# Shaping a nanobody against an Arenimonas SleB domain protein

The starting design is a 121-residue nanobody (VHH) that rests its CDR3 loop, parts of CDR1 and CDR2, and a patch of framework against a cell wall hydrolase SleB domain-containing protein from Arenimonas. Every structure and outcome here is computed, and none is measured in a lab.

Target sequence, possibly a single domain of the protein: MIDLPPAEVRCLEAAIHHEAKGESLAGKLMVGNVVLNRAAAPQYPKSVCAVVKQRKQFSWYKGNDAVLDAPVSRETKVAARKAMAAKRDNVLFFHATYVAPKWSQRLKPRFTIGNHIFYALNH

Starting nanobody: QVQLQESGGGLVQAGGSLRLSCAASGRTFSIDEMGWFRQAPGTEREFVAAIDWSDGSTYYADSVKGRFTISIDKAKNTVYLQMNSLKPEDTAVYYCAAIDEDSPPGFYGYWGQGTQVTVSS

Residues are numbered sequentially along each chain, without an antibody numbering scheme.

In CDR3, binder Pro104 lies against target Phe93, while binder Pro105 meets target Phe93 and Trp103. Binder Phe107 nestles among target Gln43, Tyr44, Phe93 and Leu121. The backbones of binder Pro105, Gly106 and Tyr108 hydrogen-bond to target Tyr44, Gln54 and Gln43, respectively.

In CDR1, binder Asp32 forms a salt bridge with target Lys56. In CDR2, binder Asp52 pairs with target Arg55 and Lys56, and binder Ser57 touches that arginine. From the framework, binder Glu44 pairs with target Lys46, and binder Phe47 covers target Pro45.

Each variant is built on the incumbent, the best design so far, and compared with it.

## D52E/Y108S

Q: Is D52E/Y108S bad news for binding?

A: Yes, predicted binding suffers badly. The swaps lengthen the CDR2 acid that pairs with target Arg55 and Lys56, and remove the ring from the CDR3 residue beside target Gln43. No reliable bound arrangement emerges, so neither swap can be singled out. The starting design remains the incumbent.

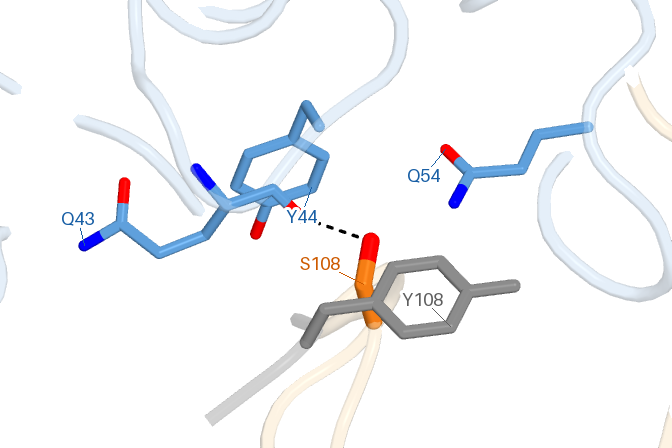
Y108S beside target Gln43, Tyr44 and Gln54, with the old side chain gray, the new one orange and target residues blue. The close-ups each come from a single predicted structure, whose polar contacts are dashed; some don't hold up in repeat predictions, and the text doesn't count them.

## S54R

Q: Any binding penalty from S54R?

A: None is predicted, and no bonus either. Neither serine nor arginine at this CDR2 position keeps a lasting contact with the target, which probably explains the tolerance. The swap is not kept.

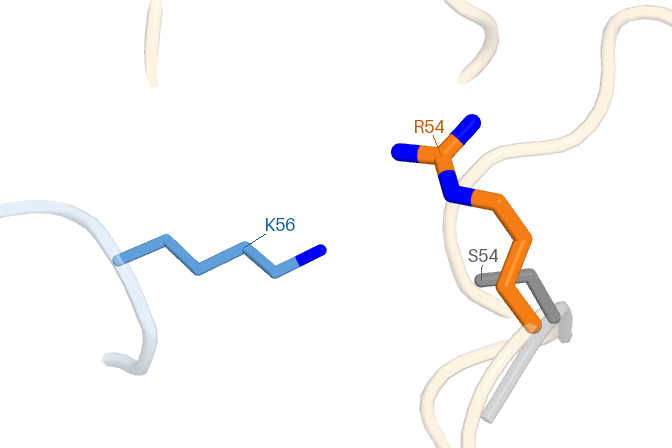
S54R shown with target Lys56.

## D102S/G106P

Q: Is the D102S/G106P variant a poorer binder than the incumbent?

A: Yes, it is predicted to be far poorer. In CDR3, binder Asp102 only grazes target Lys102, Trp103 and Arg106, whereas binder Gly106 bonds through its backbone to target Gln54. The variant cannot be placed with confidence. Proline restricts the backbone and lacks an amide hydrogen, making it a plausible culprit, though its effect is not isolated.

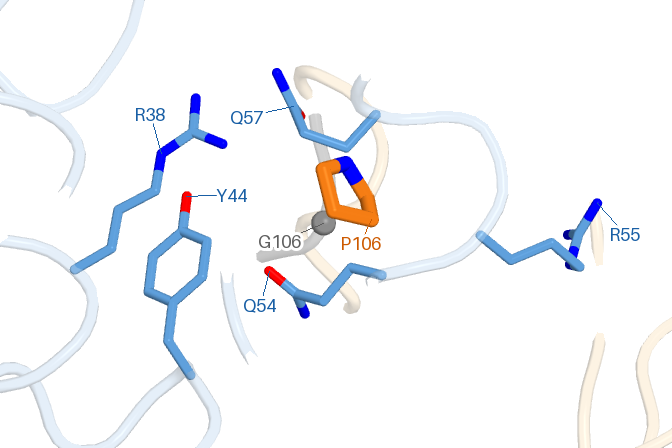
G106P among target Arg38, Tyr44, Gln54, Arg55 and Gln57.

## E33Y/G106P

Q: In which direction does E33Y/G106P push binding?

A: Steeply downward, in the prediction. Binder Glu33 in CDR1 has only a glancing contact with target Arg55 to lose, yet the variant finds no convincing fit. A second collapse involving G106P strengthens the suspicion that proline disrupts the CDR3 backbone beside target Gln54.

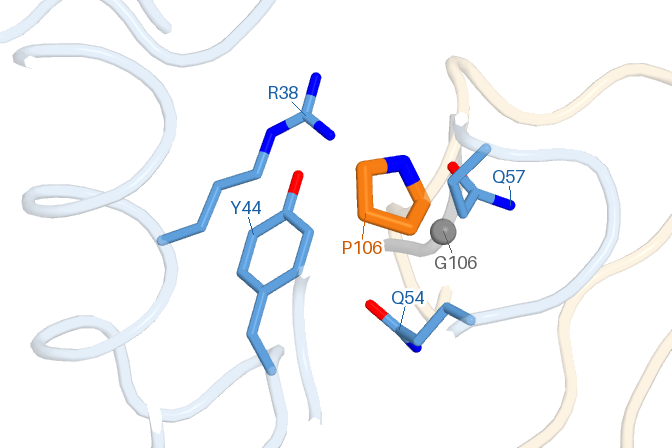
G106P with target Arg38, Tyr44, Gln54 and Gln57.

## P105R/F107L

Q: What is the binding consequence of P105R/F107L?

A: Greatly reduced predicted binding. A flexible, charged arginine replaces the proline against target Phe93 and Trp103, and leucine replaces the ring among target Gln43, Tyr44, Phe93 and Leu121. The new contacts are too uncertain to read, but this largely aromatic surface may prefer the original rings.

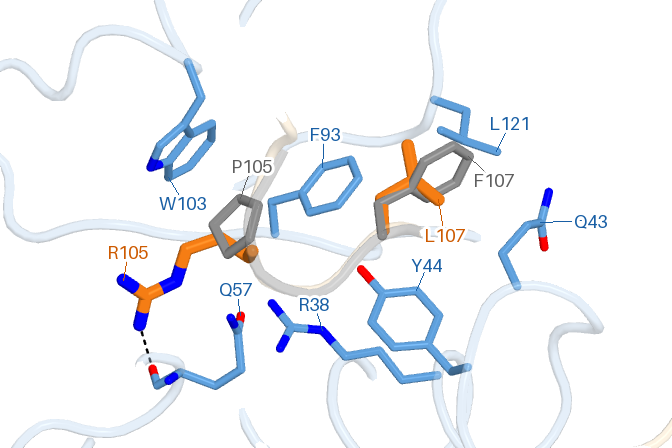
P105R/F107L facing target residues including Gln43, Tyr44, Phe93, Trp103 and Leu121.

## D52Y/Y59R

Q: Does D52Y/Y59R spell trouble for binding?

A: No, the prediction is neutral. Binder Tyr52 gives up the salt bridges to target Arg55 and Lys56, but lies along both residues and hydrogen-bonds to the lysine. Also in CDR2, binder Arg59 leans on target Gln54, where the old tyrosine only brushes target Ala50 and Lys53.

Elsewhere, binder Asp102 gains a backbone hydrogen bond to target Arg106, while binder Asp32 loses its salt bridge to target Lys56. Gains and losses seem to cancel, and the incumbent stays.

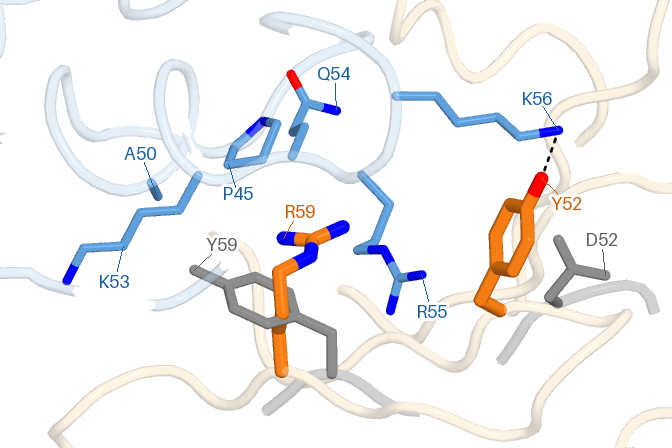
D52Y/Y59R with target Pro45, Ala50, Lys53, Gln54, Arg55 and Lys56.

## D32W/F107W

Q: Does D32W/F107W carry a binding penalty?

A: Yes, a penalty is predicted. Binder Trp32 loses the salt bridge to target Lys56 and finds no steady replacement. Binder Trp107 still meets target Gln43, Tyr44, Phe93 and Leu121, so its larger ring gains no new partner. Extra bulk at either site could be responsible.

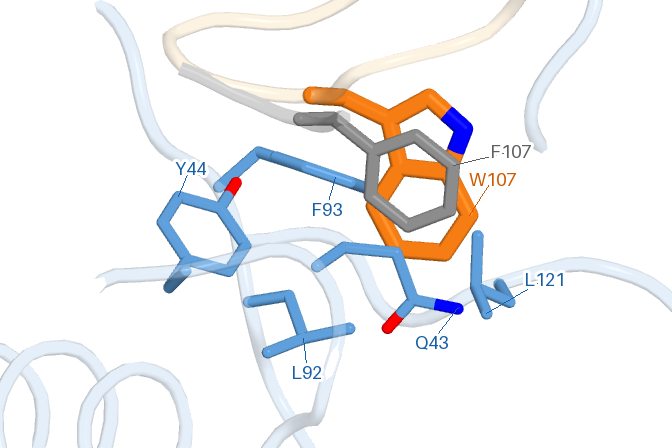
F107W among target Gln43, Tyr44, Leu92, Phe93 and Leu121.

## G106Q/Y108T

Q: Does the G106Q/Y108T variant bind less well than the incumbent?

A: Yes, far less well, as modelled. Both original residues hold CDR3 to the target through backbone hydrogen bonds, at target Gln54 and Gln43, and the variant has no dependable placement. Adding a side chain to glycine, or trading tyrosine for a short, branched threonine, may distort this stretch.

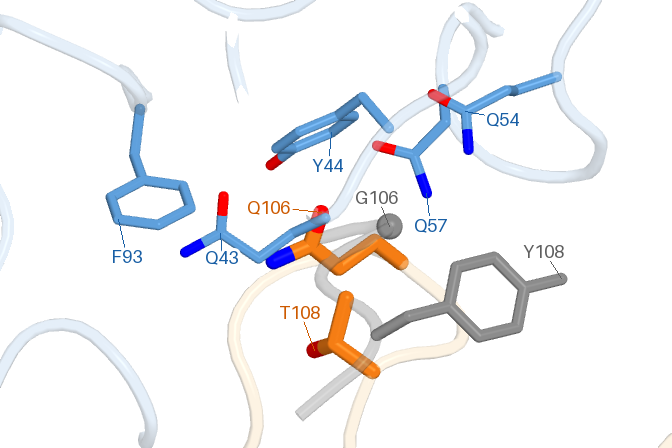
G106Q/Y108T near target Gln43, Tyr44, Gln54, Gln57 and Phe93.

## P105A/Y108V

Q: Which way does P105A/Y108V move binding?

A: Sharply downward, by prediction. Alanine offers less surface and rigidity than the proline against target Phe93 and Trp103, and valine lacks the reach of the tyrosine beside target Gln43. With no trustworthy complex to inspect, the tentative lesson is that being nonpolar is not enough for this pair of positions.

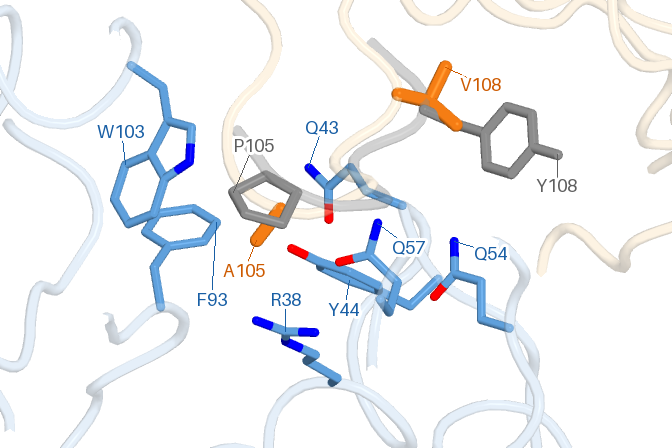
P105A/Y108V with target residues including Gln43, Tyr44, Phe93 and Trp103.

## G106S

Q: What does G106S mean for binding?

A: Reduced predicted binding. In place of glycine's backbone bond to target Gln54, binder Ser106 presses against target Tyr44 and Gln54 and hydrogen-bonds to target Gln57. Binder Pro104 gains contact with target Trp103, but binder Tyr108 stops resting on target Gln43. Even a small side chain here appears to shift the loop at a net cost.

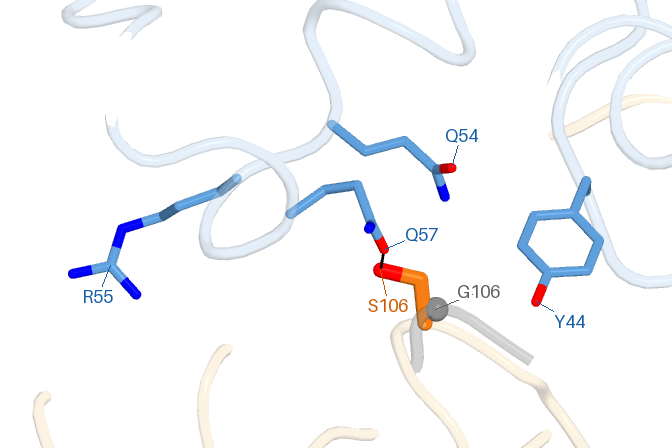
G106S beside target Tyr44, Gln54, Arg55 and Gln57.

## F107V/G109D

Q: Is F107V/G109D bad news at the interface?

A: Yes, modelled binding suffers severely. Valine is probably too small to span target Tyr44, Phe93 and Leu121 as phenylalanine does. Binder Gly109 has no stable target contact, though aspartate there could alter the shape of CDR3. The variant's position on the target is unresolved, leaving both explanations open.

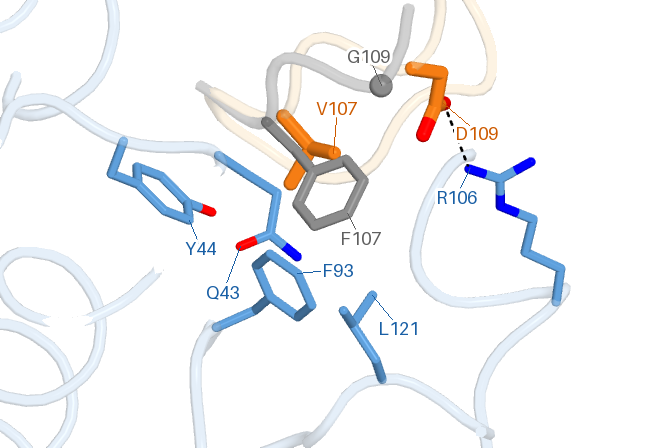
F107V/G109D with target Gln43, Tyr44, Phe93, Arg106 and Leu121.

## S57D

Q: Any cost to binding from S57D?

A: None is expected, and no benefit either. Binder Asp57 keeps serine's contact with target Arg55 and adds a salt bridge to it. The cost of pulling water from the charges may offset their attraction. The starting design is still the incumbent.

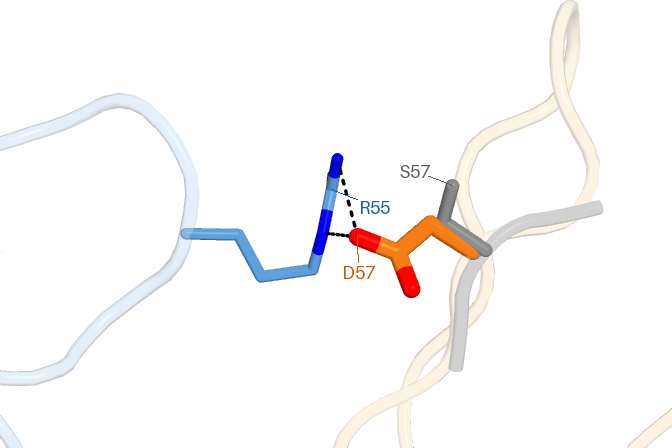
S57D beside target Arg55.

## E33Q/Y59D

Q: Is the E33Q/Y59D variant a poorer binder than the incumbent?

A: No, it is predicted to be a better one. Both positions touch the target only lightly, before and after: binder Gln33 now skims target Arg55 and Lys56, and binder Asp59 skims target Lys53 and Arg55. Binder Asp102 gains a backbone hydrogen bond to target Arg106, while binder Asp52 loses its salt bridge to target Arg55.

Relocating a negative charge along this basic patch may help, but the contacts do not clearly explain the gain. Both swaps are carried forward in the new incumbent.

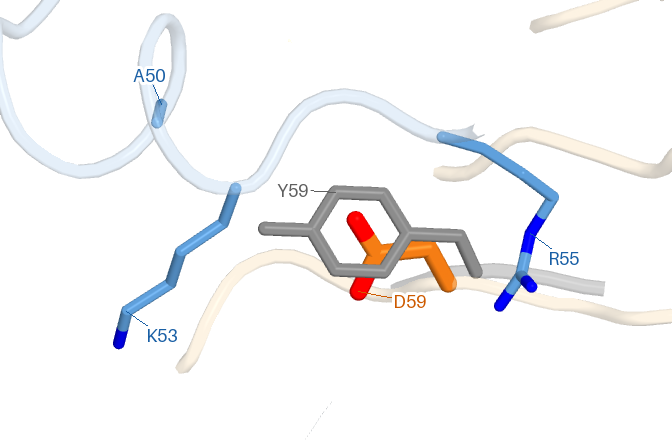
Y59D near target Ala50, Lys53 and Arg55.

## S103R

Q: In which direction does S103R push binding?

A: Downward, as computed. Like serine, arginine at this CDR3 position hardly reaches target Trp103. The losses fall on its neighbours: binder Asp102 drops its backbone bond to target Arg106, and binder Pro105 comes away from target Phe93. A bulky positive residue may unsettle the loop near this basic target helix.

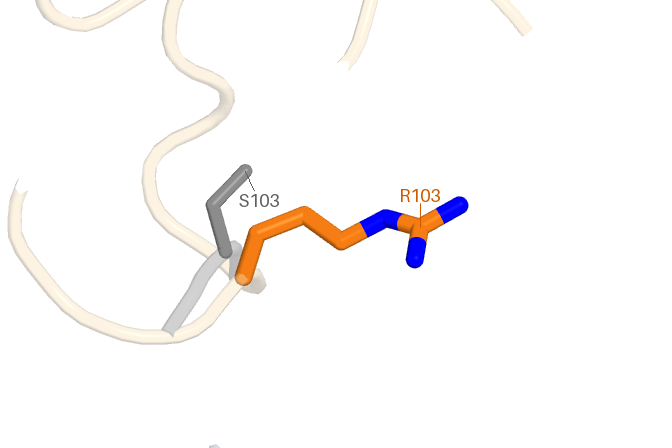
S103R, with no target residue close enough to be drawn.

## T58I/Y108M

Q: How does binding fare with T58I/Y108M?

A: Predicted binding is much reduced. In the incumbent's CDR2, Thr58 makes a backbone hydrogen bond to target Arg55, which isoleucine does not keep. Binder framework Arg45 also loses its bond to the backbone of target Pro42. Binder Met108 preserves tyrosine's contacts with target Gln43, so the visible damage lies elsewhere, though either swap could cause it.

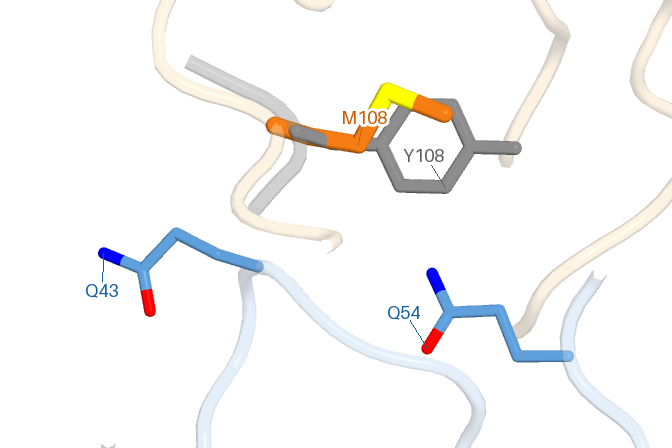
Y108M beside target Gln43 and Gln54.

## D52V/P104G

Q: Is D52V/P104G bad news for binding?

A: No, it is good news: predicted binding rises. Binder Val52 trades a salt bridge with target Lys56 for close contact with target Arg55 and Lys56, whose long carbon stems can suit a nonpolar neighbour. Binder Gly104 only grazes target Phe93 and Trp103, where proline sits against the phenylalanine.

Meanwhile, binder Phe107 reaches target Leu92, and binder Asp102 loses a salt bridge with target Lys102. A more flexible CDR3 may seat its aromatic ring better, but neither swap is tested alone. Both join the incumbent.

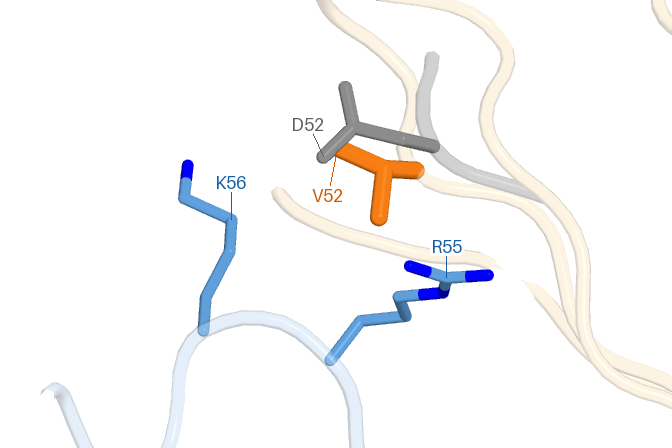
D52V beside target Arg55 and Lys56.

## D32E/G106L

Q: Any binding penalty from D32E/G106L?

A: Yes, a heavy one is predicted. Glutamate retains the charge that pairs with target Lys56, whereas leucine adds bulk where the backbone of binder Gly106 now bonds to target Gln54 and Gln57. No credible complex results. Leucine is the likelier cause, given that serine alone at that position is already costly.

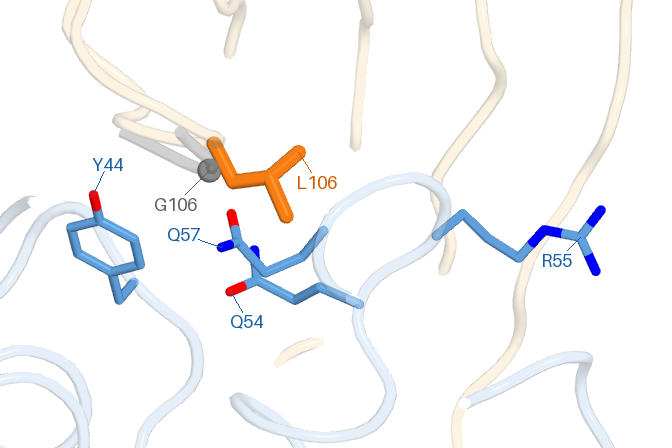
G106L among target Tyr44, Gln54, Arg55 and Gln57.

## D32Q

Q: Is the D32Q variant a weaker binder than the incumbent?

A: No, it is predicted to be stronger. Binder Gln32 gives up the salt bridge to target Lys56 and holds no steady target contact, while binder Glu101 settles against target Lys102. The local contacts do not explain the gain, which may be indirect. It also suggests that losing this salt bridge is not in itself what harms D32W/F107W. The swap is kept.

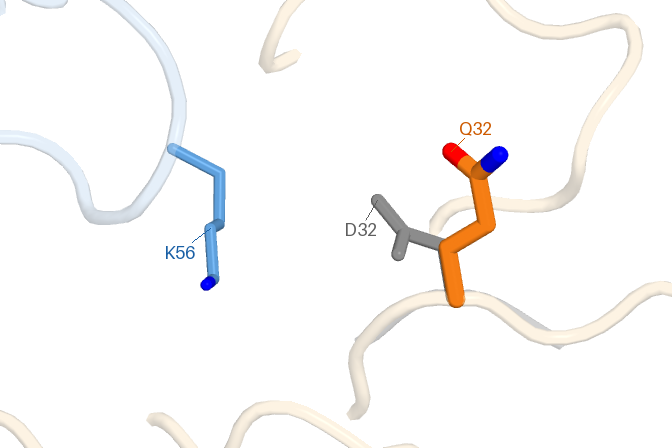
D32Q shown with target Lys56.

## The resulting design

The best design overall is D32Q/E33Q/D52V/Y59D/P104G. It is predicted to bind far better than the start, with a confidently modelled interface.

Final sequence: QVQLQESGGGLVQAGGSLRLSCAASGRTFSIQQMGWFRQAPGTEREFVAAIVWSDGSTDYADSVKGRFTISIDKAKNTVYLQMNSLKPEDTAVYYCAAIDEDSGPGFYGYWGQGTQVTVSS

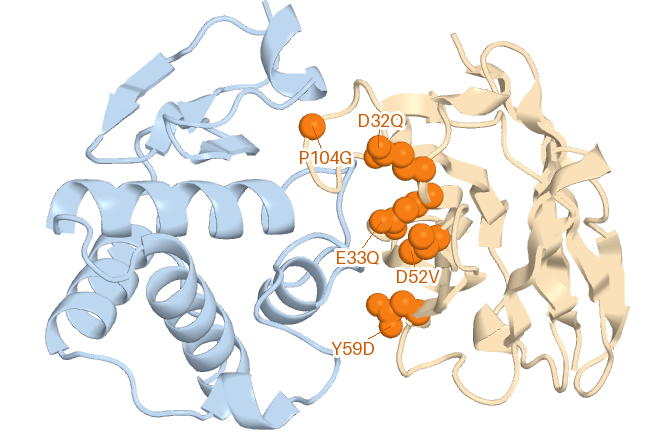
The whole final complex, with the target pale blue, the binder pale orange and side chains that differ from the start as orange spheres.

## What this target wants from a binder

The predictions favor an intact CDR3 core of Pro105, Gly106, Phe107 and Tyr108. Its backbone bonds to target Gln43, Tyr44, Gln54 and Gln57, while its proline and phenylalanine cover target Tyr44, Leu92, Phe93, Trp103 and Leu121. Every variant that alters this core fares worse. The case for glycine is the most direct, since the other positions change only alongside a second swap.

Around target Lys53, Arg55 and Lys56, the predictions favor a mixed binder surface: neutral glutamines at 32 and 33, valine at 52 and aspartate at 59, with Thr58 retained. In the final design, binder Gln33 bonds to the backbone of target Arg55, and binder Asp55 pairs with target Lys56. Glycine at binder 104 is favored in combination with Val52. Binder Glu101 and Asp102 add support at target Lys102 and Arg106, as do framework Glu44, Arg45 and Phe47 at target Lys46, Pro42 and Pro45.

The predictions argue against a side chain at binder 106, arginine at 103, and replacing the rings at 105, 107 and 108. They also discourage chasing salt bridges: adding one at binder 57 brings no predicted gain, while the best design does without the original ones at 32 and 52.